A phenylalanine on a beta strand offers its aromatic ring to the binder at this site on a DUF6894 domain-containing protein from Methylobacterium. Beyond it runs a loop of mixed polar and hydrophobic residues, and a nearby helix adds a greasy patch.

The target sequence is: MPRYFFDTNDGLDFRDHIGCEFRDQAALRRGALKAITGLLAAGSEKCDSYSVVLQVRDEQDETIFVIRSVCQIDIQDKF

The starting binder is a 124-residue nanobody: QVQLQESGGGLVQAGGSLRLSCAASGRTFIRYLMGWFRQAPGKEREFVAAVRLKIGPLYYADSVKGRFTISRDNAKNTVFLQMNSLKPEDTAVYYCAGSTGRDGGRSEEDWAYWGKGTQVTVSS

The predicted pose of the binder on its target:
């Protein structure tokens, strides 16, 4: 199976040198979306505005796609 | 100075299960990447599994996929390797590894911190 690398930036750069295998492009897309969603959720627990970028590279070091995400929590009630 | 301490190794029959633990201690918190390697007699140390903080357990060697599960308890700074359906070829010394950097790889040279290892022996 082809191997792909998930580089992430959430204020800190992480370069993935381990990689994970996906059988097809649909599986790759689902895996990348799950990964960035996990990062976004974890970061947003402590910040009202949080952004994450996830870059997918192949074994030839070519970028396949990039996901950019932002979570903004607007607090309306101070009870 | 980071110290990694493995536990949970031992002798088990084929088809059995073991759970390895690795506690990280010292002045440096390993935050981004922890993993497991193993070394059988006469072989190079090989990658088994890794977990990234916040993303979870995406990384497994093909030989252990579906049988091994890596997990992490961030509150206790501990990583676990649940090993199910063990085979004689899983017999090795298992090493915990860690990185304080924002990278890591499948080769032992890619990792900065190592435990002393724990023996796992799977009998037929």
């Amino acid at each position: 199976m082809p191997r792909y690398f998930f580089d992430t930036n959430d204020g800190l750069d992480f370069r993935d040198h381990i990689g994970c295998e996906f059988r097809d492009q649909a599986a790759l897309r689902r895996g990348a979306l799950k990964a960035i969603t996990g990062l976004l959720a974890a970061g947003s627990e402590k910040c009202d505005s949080y952004s994450v970028v996830l870059q997918v590279r192949d074994e030839q070091d070519e970028t396949i796609f990039v996901i950019r995400s932002v979570c903004q929590i607007d607090i309306q009630d101070k009870f | 100075q980071v110290q990694l301490q493995e536990s949970g190794g031992g002798l088990v029959q084929a088809g059995g299960s073991l759970r390895l633990s690795c506690a990280a201690s010292g002045r440096t918190f390993i935050r981004y990447l922890m993993g497991w390697f193993r070394q059988a007699p006469g072989k190079e140390r090989e990658f088994v599994a890794a977990v990234r903080l916040k993303i979870g357990p995406l990384y497994y060697a093909d030989s252990v996929k579906g049988r091994f599960t890596i997990s992490r308890d961030n509150a206790k700074n501990t990583v676990f390797l649940q090993m199910n359906s063990l085979k004689p070829e899983d017999t090795a010394v298992y090493y915990c590894a860690g990185s304080t950097g924002r990278d890591g790889g499948r080769s032992e040279e890619d990792w900065a911190y190592w435990g002393k290892g724990t023996q796992v022996t799977v009998s037929s």

Numbering is sequential along each chain and follows no antibody scheme. All structures and outcomes here come from computation, and none from experiment.

At the start, the binder's CDR1 touches that phenylalanine, target F14. CDR2 reaches across the strands to helix residues A35, L39 and A42, while CDR3 follows the target from L12 to E21. Each variant is made from the parent sequence, meaning the best design so far, and compared with it.

## Variant 1: D103E+R106I

Problem: Is the nanobody predicted to be a worse binder after D103E+R106I?

Solution: Yes, it is predicted to bind worse, and the parent stays. In CDR3, R106 forms a salt bridge with target E21 and hydrogen bonds to the backbone of I18 and G19. Isoleucine can only rest against I18. Binder E103 gains a hydrogen bond to target H17, but the lost polar contacts probably outweigh it.

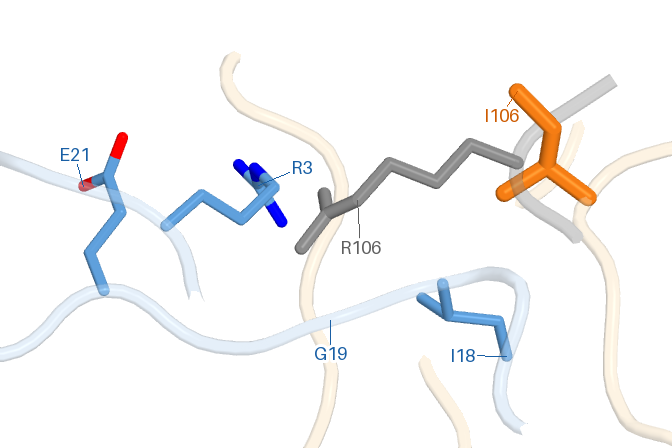
R106I beside target R3, I18, G19 and E21, with the old side chain gray, the new one orange and target residues blue. The close-ups each come from a single predicted structure, whose polar contacts are dashed; the text goes by what most predictions agree on, which may be fewer bonds.

## Variant 2: R52H+D103E

Problem: Does R52H+D103E leave predicted binding intact?

Solution: Yes, and the prediction improves, so both mutations are carried forward. In CDR2, H52 stays against target F14 but gives up arginine's hydrogen bonds to T8 and the F6 backbone. The longer E103 again hydrogen-bonds to target H17. Binder G104 gains a backbone hydrogen bond with target R15, and binder D62 a salt bridge with target R3. CDR3 may be better seated, though neither mutation can take sole credit.

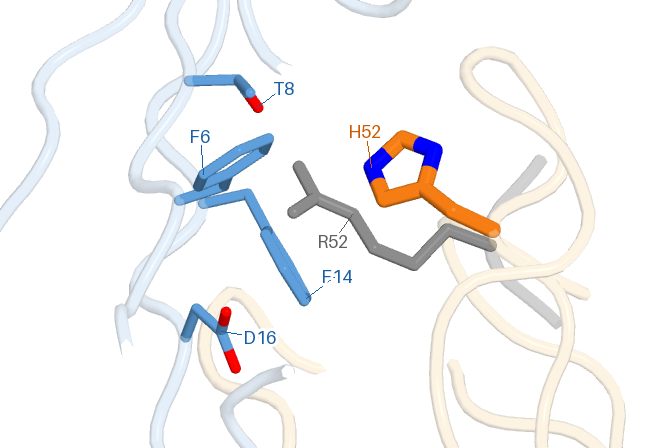
R52H with target F6, T8, F14 and D16.

## Variant 3: L58R+Y59W

Problem: Does L58R+Y59W reduce the binder's predicted affinity?

Solution: Yes, predicted affinity falls sharply, and the pair is dropped. In the parent's CDR2, L58 touches target C20, while Y59 lies across target D16, I18 and G19 and hydrogen-bonds to D16. The variant cannot be placed reliably on the target, so blaming either the new charge or the larger ring would be a guess.

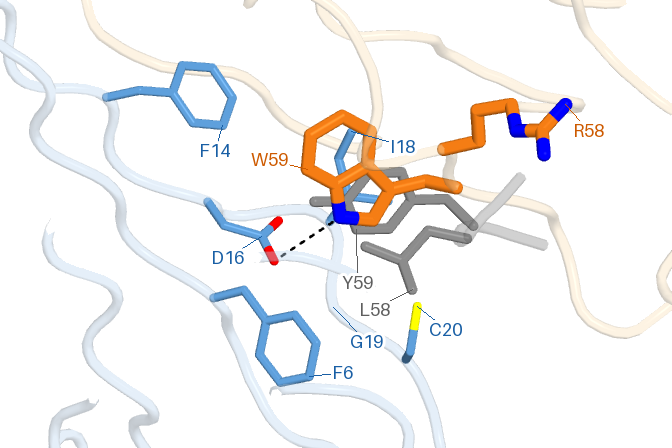
L58R+Y59W with target F6, D16, I18, G19 and C20.

## Variant 4: L33F+G105L

Problem: In the model, does L33F+G105L tighten or loosen the complex?

Solution: It greatly loosens the modelled complex, and the parent stays. L33 in CDR1 touches target F14, and G105 in CDR3 grazes target H17 and I18. Both mutations add bulk where there may be little room, but no dependable structure emerges to confirm crowding.

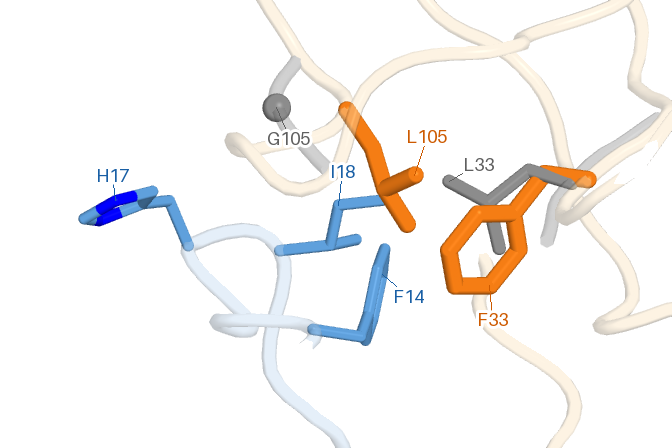
L33F+G105L laid onto the parent's pose, near target F14, H17 and I18.

## Variant 5: Y59K

Problem: True or false: Y59K makes the nanobody a weaker binder in the model.

Solution: True, it is predicted to be far weaker and is not kept. Its position on the target becomes uncertain. Lysine could in principle pair with target D16, but it lacks the flat ring that tyrosine lays over D16, I18 and G19. This single mutation suggests that the binder depends on that fit.

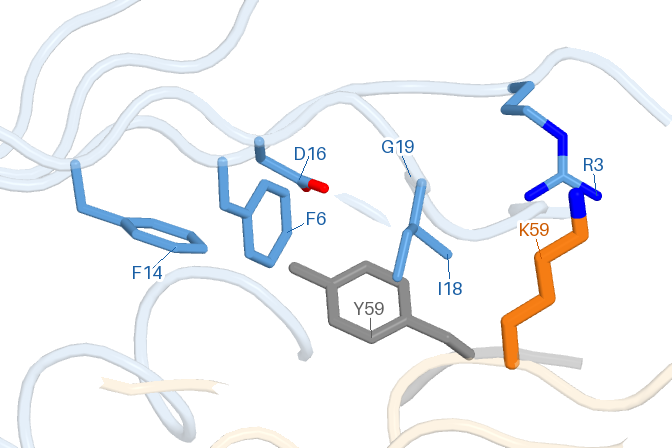
Y59K with target D16, I18, G19 and their neighbours.

## Variant 6: P57L

Problem: Is the nanobody expected to bind worse than its parent after P57L?

Solution: No, it is expected to bind better, and P57L joins the parent sequence. Proline at this CDR2 position makes no lasting target contact, whereas leucine reaches target F6 and C20. Binder I55 also settles against target F6 and T8. The added hydrophobic packing apparently more than repays the loss of binder L58's contact with C20 and binder Y59's hydrogen bond to target D16.

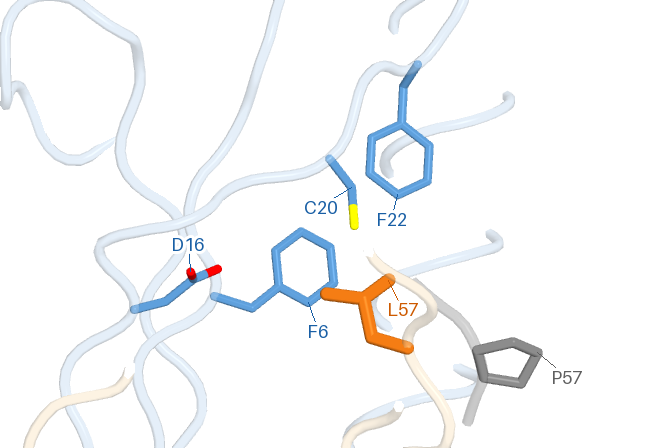
P57L, with the old binder laid onto the new pose, near target F6, D16, C20 and F22.

## Variant 7: R31H+Y32V

Problem: Does R31H+Y32V leave modelled binding intact?

Solution: Yes, modelled binding is essentially untouched, and the parent stays. In CDR1, R31 only brushes target L12, so little is lost when histidine makes no steady contact. V32 touches target F14 as tyrosine does, suggesting that this contact does not require a ring.

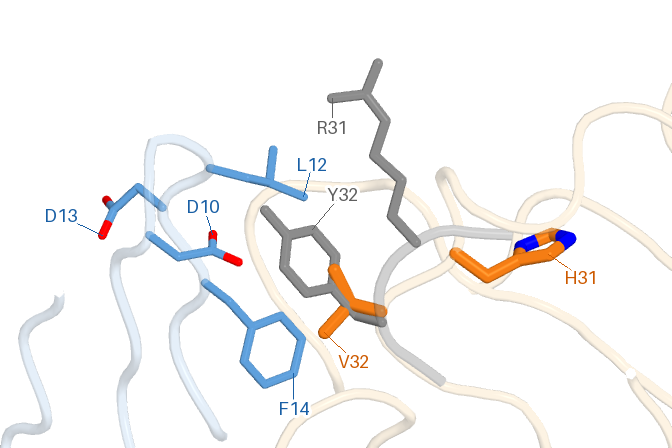
R31H+Y32V with target D10, L12, D13 and F14.

## Variant 8: Y32F+T100S

Problem: Does Y32F+T100S reduce computed affinity for the target?

Solution: No, computed affinity increases, and both mutations are carried forward. Binder F32 keeps the contact with target F14, and binder R102 now leans on target D13. Position 100 in CDR3 makes no steady target contact before or after. Shedding tyrosine's hydroxyl may suit the nonpolar F14, or serine may subtly adjust CDR3; the contacts do not decide between them.

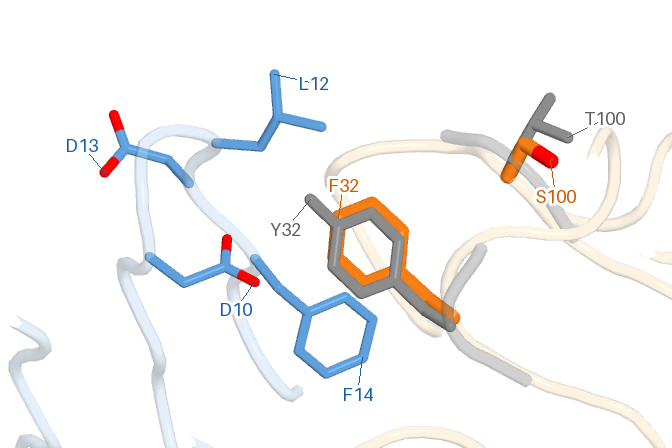
Y32F+T100S with target D10, L12, D13 and F14.

## Variant 9: E103R+G104N

Problem: Does E103R+G104N tighten or loosen the modelled complex?

Solution: Neither; predicted binding is about the same, so the parent stays. Despite the reversed charge, binder R103 still hydrogen-bonds to target H17. N104 keeps the backbone hydrogen bonds with target R15 and H17. Its new contact with target F14, and a salt bridge from binder R102 to target D13, bring no net gain.

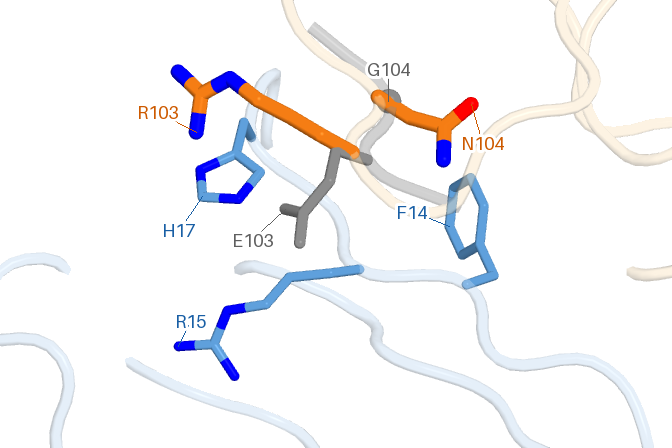
E103R+G104N with target F14, R15 and H17.

## Variant 10: F32Y+G104S

Problem: True or false: F32Y+G104S weakens predicted binding.

Solution: True, predicted binding weakens, and the pair is dropped. Binder Y32 still meets target F14. S104 touches it too and preserves glycine's backbone hydrogen bonds, so the contacts offer no clear explanation. A cost for restoring the hydroxyl would agree with variant 8, but serine may contribute.

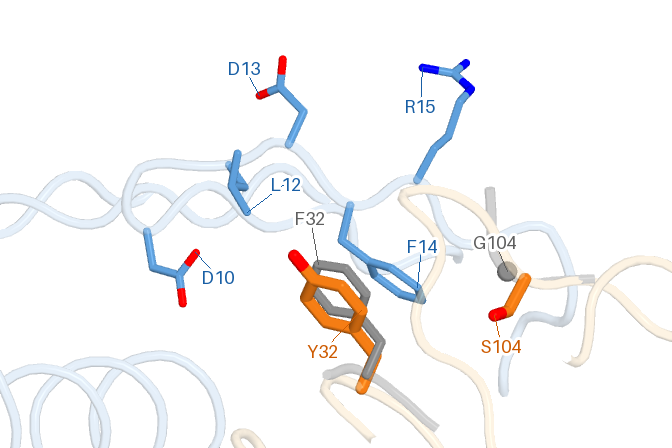
F32Y+G104S with target D10, L12, D13, F14 and R15.

## Variant 11: I55Y+G105V

Problem: Is the nanobody a worse binder in the model after I55Y+G105V?

Solution: Yes, it is predicted to bind far worse, and the parent stays. Binder I55 sits between the target's strands (F6, T8) and helix (A35, L39). Tyrosine loses F6, and binder K54 leaves target A42, perhaps because the ring displaces CDR2. In CDR3, V105 now presses on target H17 and G104 gains a backbone hydrogen bond with target I18, without rescuing the variant.

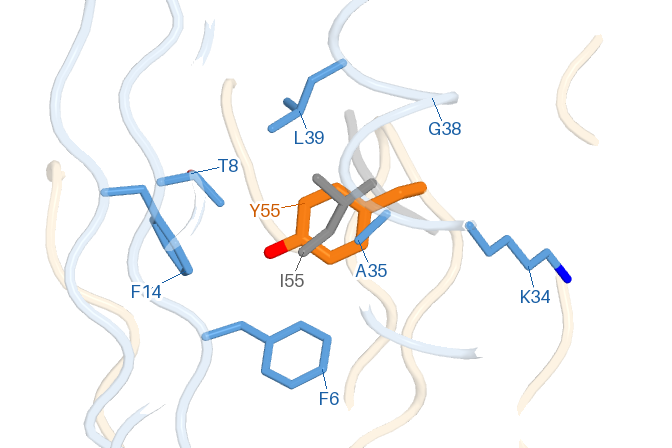
I55Y with target F6, T8, A35, G38 and L39.

## Variant 12: K54N+Y59E

Problem: Does K54N+Y59E leave predicted binding intact?

Solution: No, it severely impairs predicted binding and is not kept. In the parent, K54 forms a salt bridge with target D10 and lies along L39 and A42. Asparagine is shorter and neutral, while Y59E trades a ring for a negative charge near target D16. Either could hurt, but there is no trustworthy model of the complex to inspect.

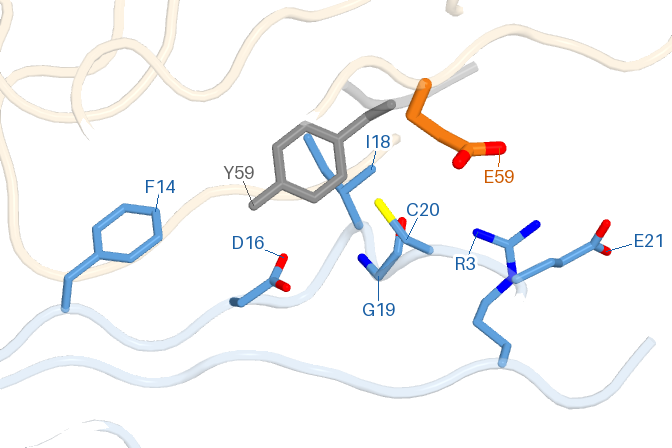
Y59E with target D16, I18, G19, C20 and E21.

## Variant 13: I55W

Problem: Does I55W reduce the binder's expected affinity?

Solution: Yes, expected affinity drops steeply, and isoleucine stays. Tryptophan touches the same target residues, F6, T8, A35 and L39, yet binder K54 again loses target A42. With only one mutation involved, the likely reading is that this space is too small for so large a side chain. Touching the same neighbours does not guarantee fitting among them.

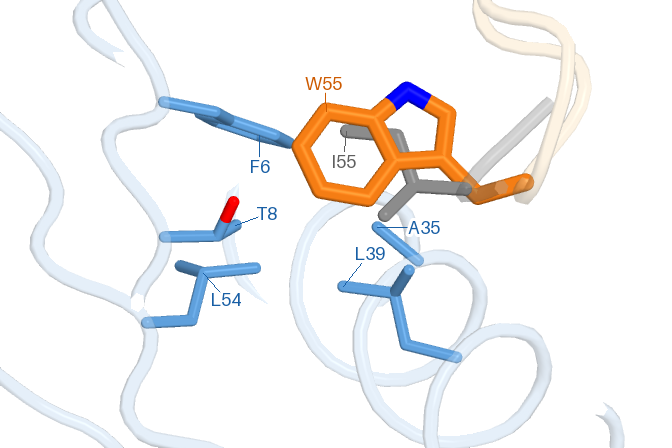
I55W with target F6, T8, A35, L39 and L54.

## Variant 14: L58I+R102S

Problem: In the model, does L58I+R102S tighten or loosen the complex?

Solution: Neither; the modelled complex is about as tight as before, and the parent stays. Binder residue 58 only skims target C20 as either leucine or isoleucine. S102 loses arginine's contact with target D13 but retains the backbone hydrogen bond with R15, which may be the more important interaction.

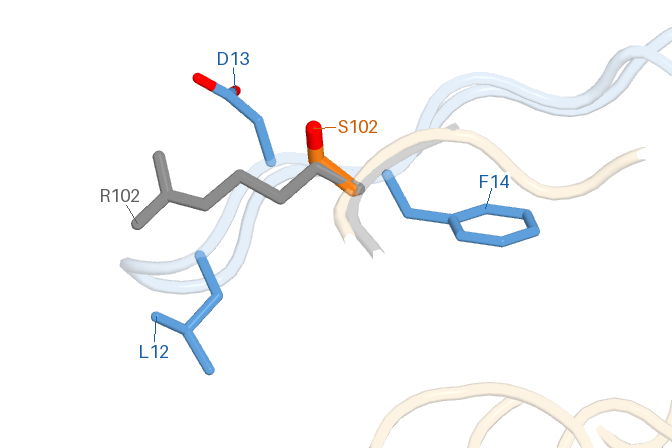
R102S with target L12, D13 and F14.

## Variant 15: F32L+Y59L

Problem: True or false: F32L+Y59L makes the modelled binder weaker.

Solution: True, it is predicted to be much weaker, and the pair is dropped. Binder L32 no longer holds against target F14. L59 touches target I18 and C20 but abandons D16 and G19, and binder I55 loses target F6 and T8. Leucine preserves hydrophobic character, so the loss of ring shape at one or both positions is a plausible cause.

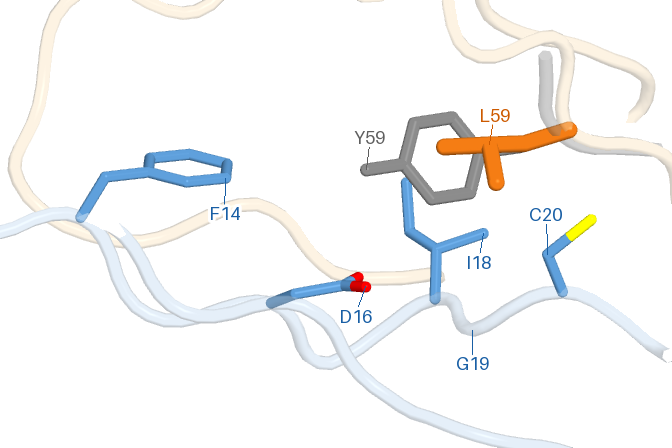
Y59L with target F14, D16, I18, G19 and C20.

## Variant 16: L33E+Y59L

Problem: Is the nanobody predicted to bind worse than its parent after L33E+Y59L?

Solution: Yes, the prediction is far worse, and the parent stays. L33E puts a charge where leucine meets the ring of target F14, and Y59L again removes the tyrosine covering target D16, I18 and G19. Both look unfavourable, but the model finds no convincing bound arrangement and their effects cannot be separated.

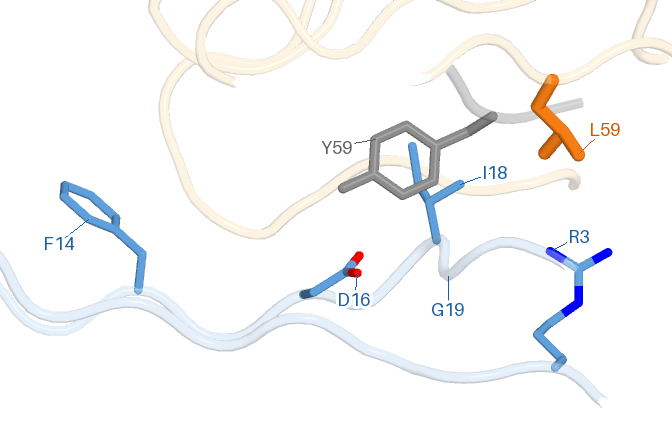
Y59L with target R3, F14, D16, I18 and G19.

## Variant 17: I55F+R102V

Problem: Does I55F+R102V leave computed binding intact?

Solution: No, it impairs computed binding and is not kept. Binder V102 maintains arginine's contacts with target D13 and R15. F55, however, loses target F6, and binder K54 parts from target A42. The resemblance to I55Y points to the ring at position 55 as the likelier cause.

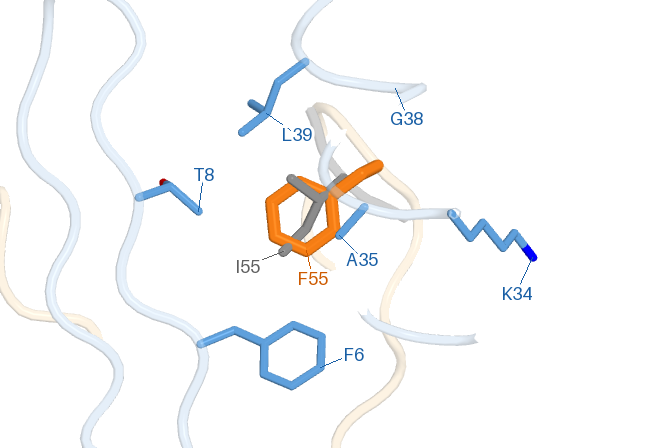
I55F with target F6, T8, K34, A35, G38 and L39.

## Variant 18: I55F+L58Y

Problem: Does I55F+L58Y reduce predicted affinity?

Solution: Yes, predicted affinity decreases greatly, and the parent stays. Once more, binder F55 misses target F6 and binder K54 loses target A42. Y58 hardly reaches target C20, like the leucine it replaces, and binder R102 slips off target D13. The fall is larger than in variant 17, so tyrosine may add a cost that its own contacts do not reveal.

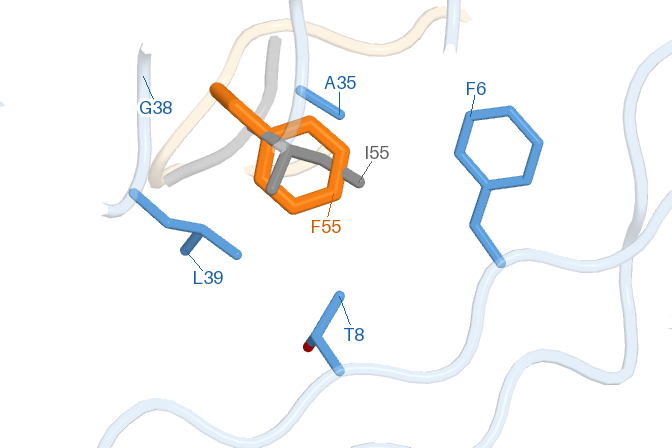
I55F with target F6, T8, A35, G38 and L39.

## Variant 19: R102S

Problem: Does R102S alone tighten or loosen the modelled complex?

Solution: Neither; predicted binding barely shifts, and the parent stays. Serine gives up the contact with target D13 and keeps the backbone hydrogen bond with target R15. As variant 14 suggests, this CDR3 position seems to work mainly through its backbone.

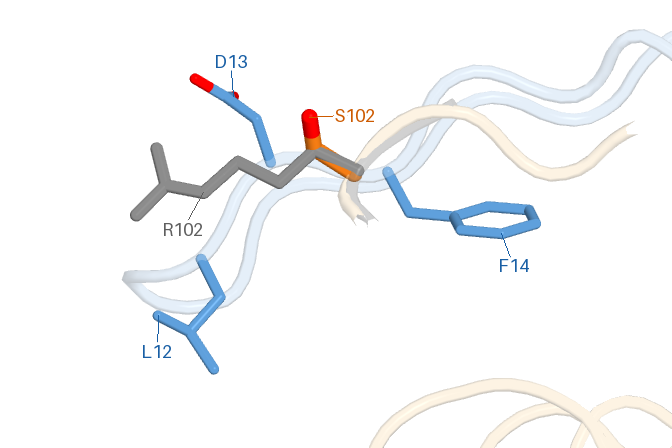
R102S beside target L12, D13 and F14.

## What this target wants

The best design overall is variant 8, which carries Y32F+R52H+P57L+T100S+D103E relative to the start. It is predicted to bind far better than the starting nanobody, and its interface is modelled with confidence.

Its sequence is: QVQLQESGGGLVQAGGSLRLSCAASGRTFIRFLMGWFRQAPGKEREFVAAVHLKIGLLYYADSVKGRFTISRDNAKNTVFLQMNSLKPEDTAVYYCAGSSGREGGRSEEDWAYWGKGTQVTVSS

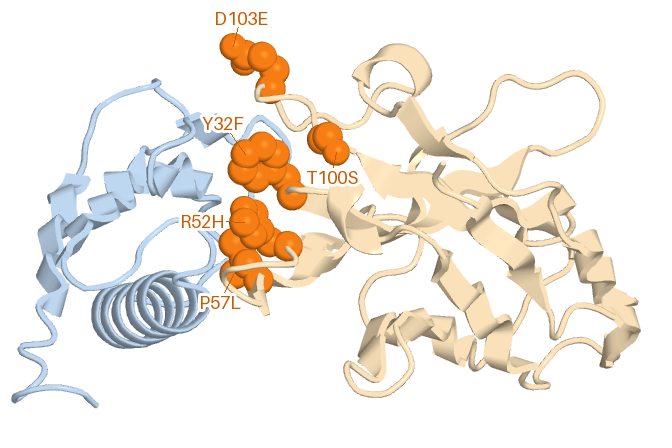
The final complex, with the target pale blue, the binder pale orange and the side chains that differ from the start as orange spheres.

The predictions favor closely fitted aliphatic side chains in CDR2. Isoleucine at 55 spans the target's strands and helix, and leucine at 57, the only improvement traced to a single mutation, extends that patch to target F6 and C20. They also favor keeping tyrosine at 59 over target D16, I18 and G19. Binder K54 links target D10 with the helix, although its contribution is never isolated.

Around target F14, the favored binder residues are F32, L33 and H52, each tested only alongside another mutation. CDR3 appears to rely on backbone hydrogen bonds with target R15 and H17, leaving some freedom at 102 and room for a long polar side chain of either charge at 103. Keeping G105 and R106 beside target I18 is the safer choice, again on paired evidence.

The predictions argue against aromatic rings at 55, against replacing Y59 and, more tentatively, against bulk at 105 or a ring or charge at 33. They favor reaching unused hydrophobic surface while preserving the side chains that already fit.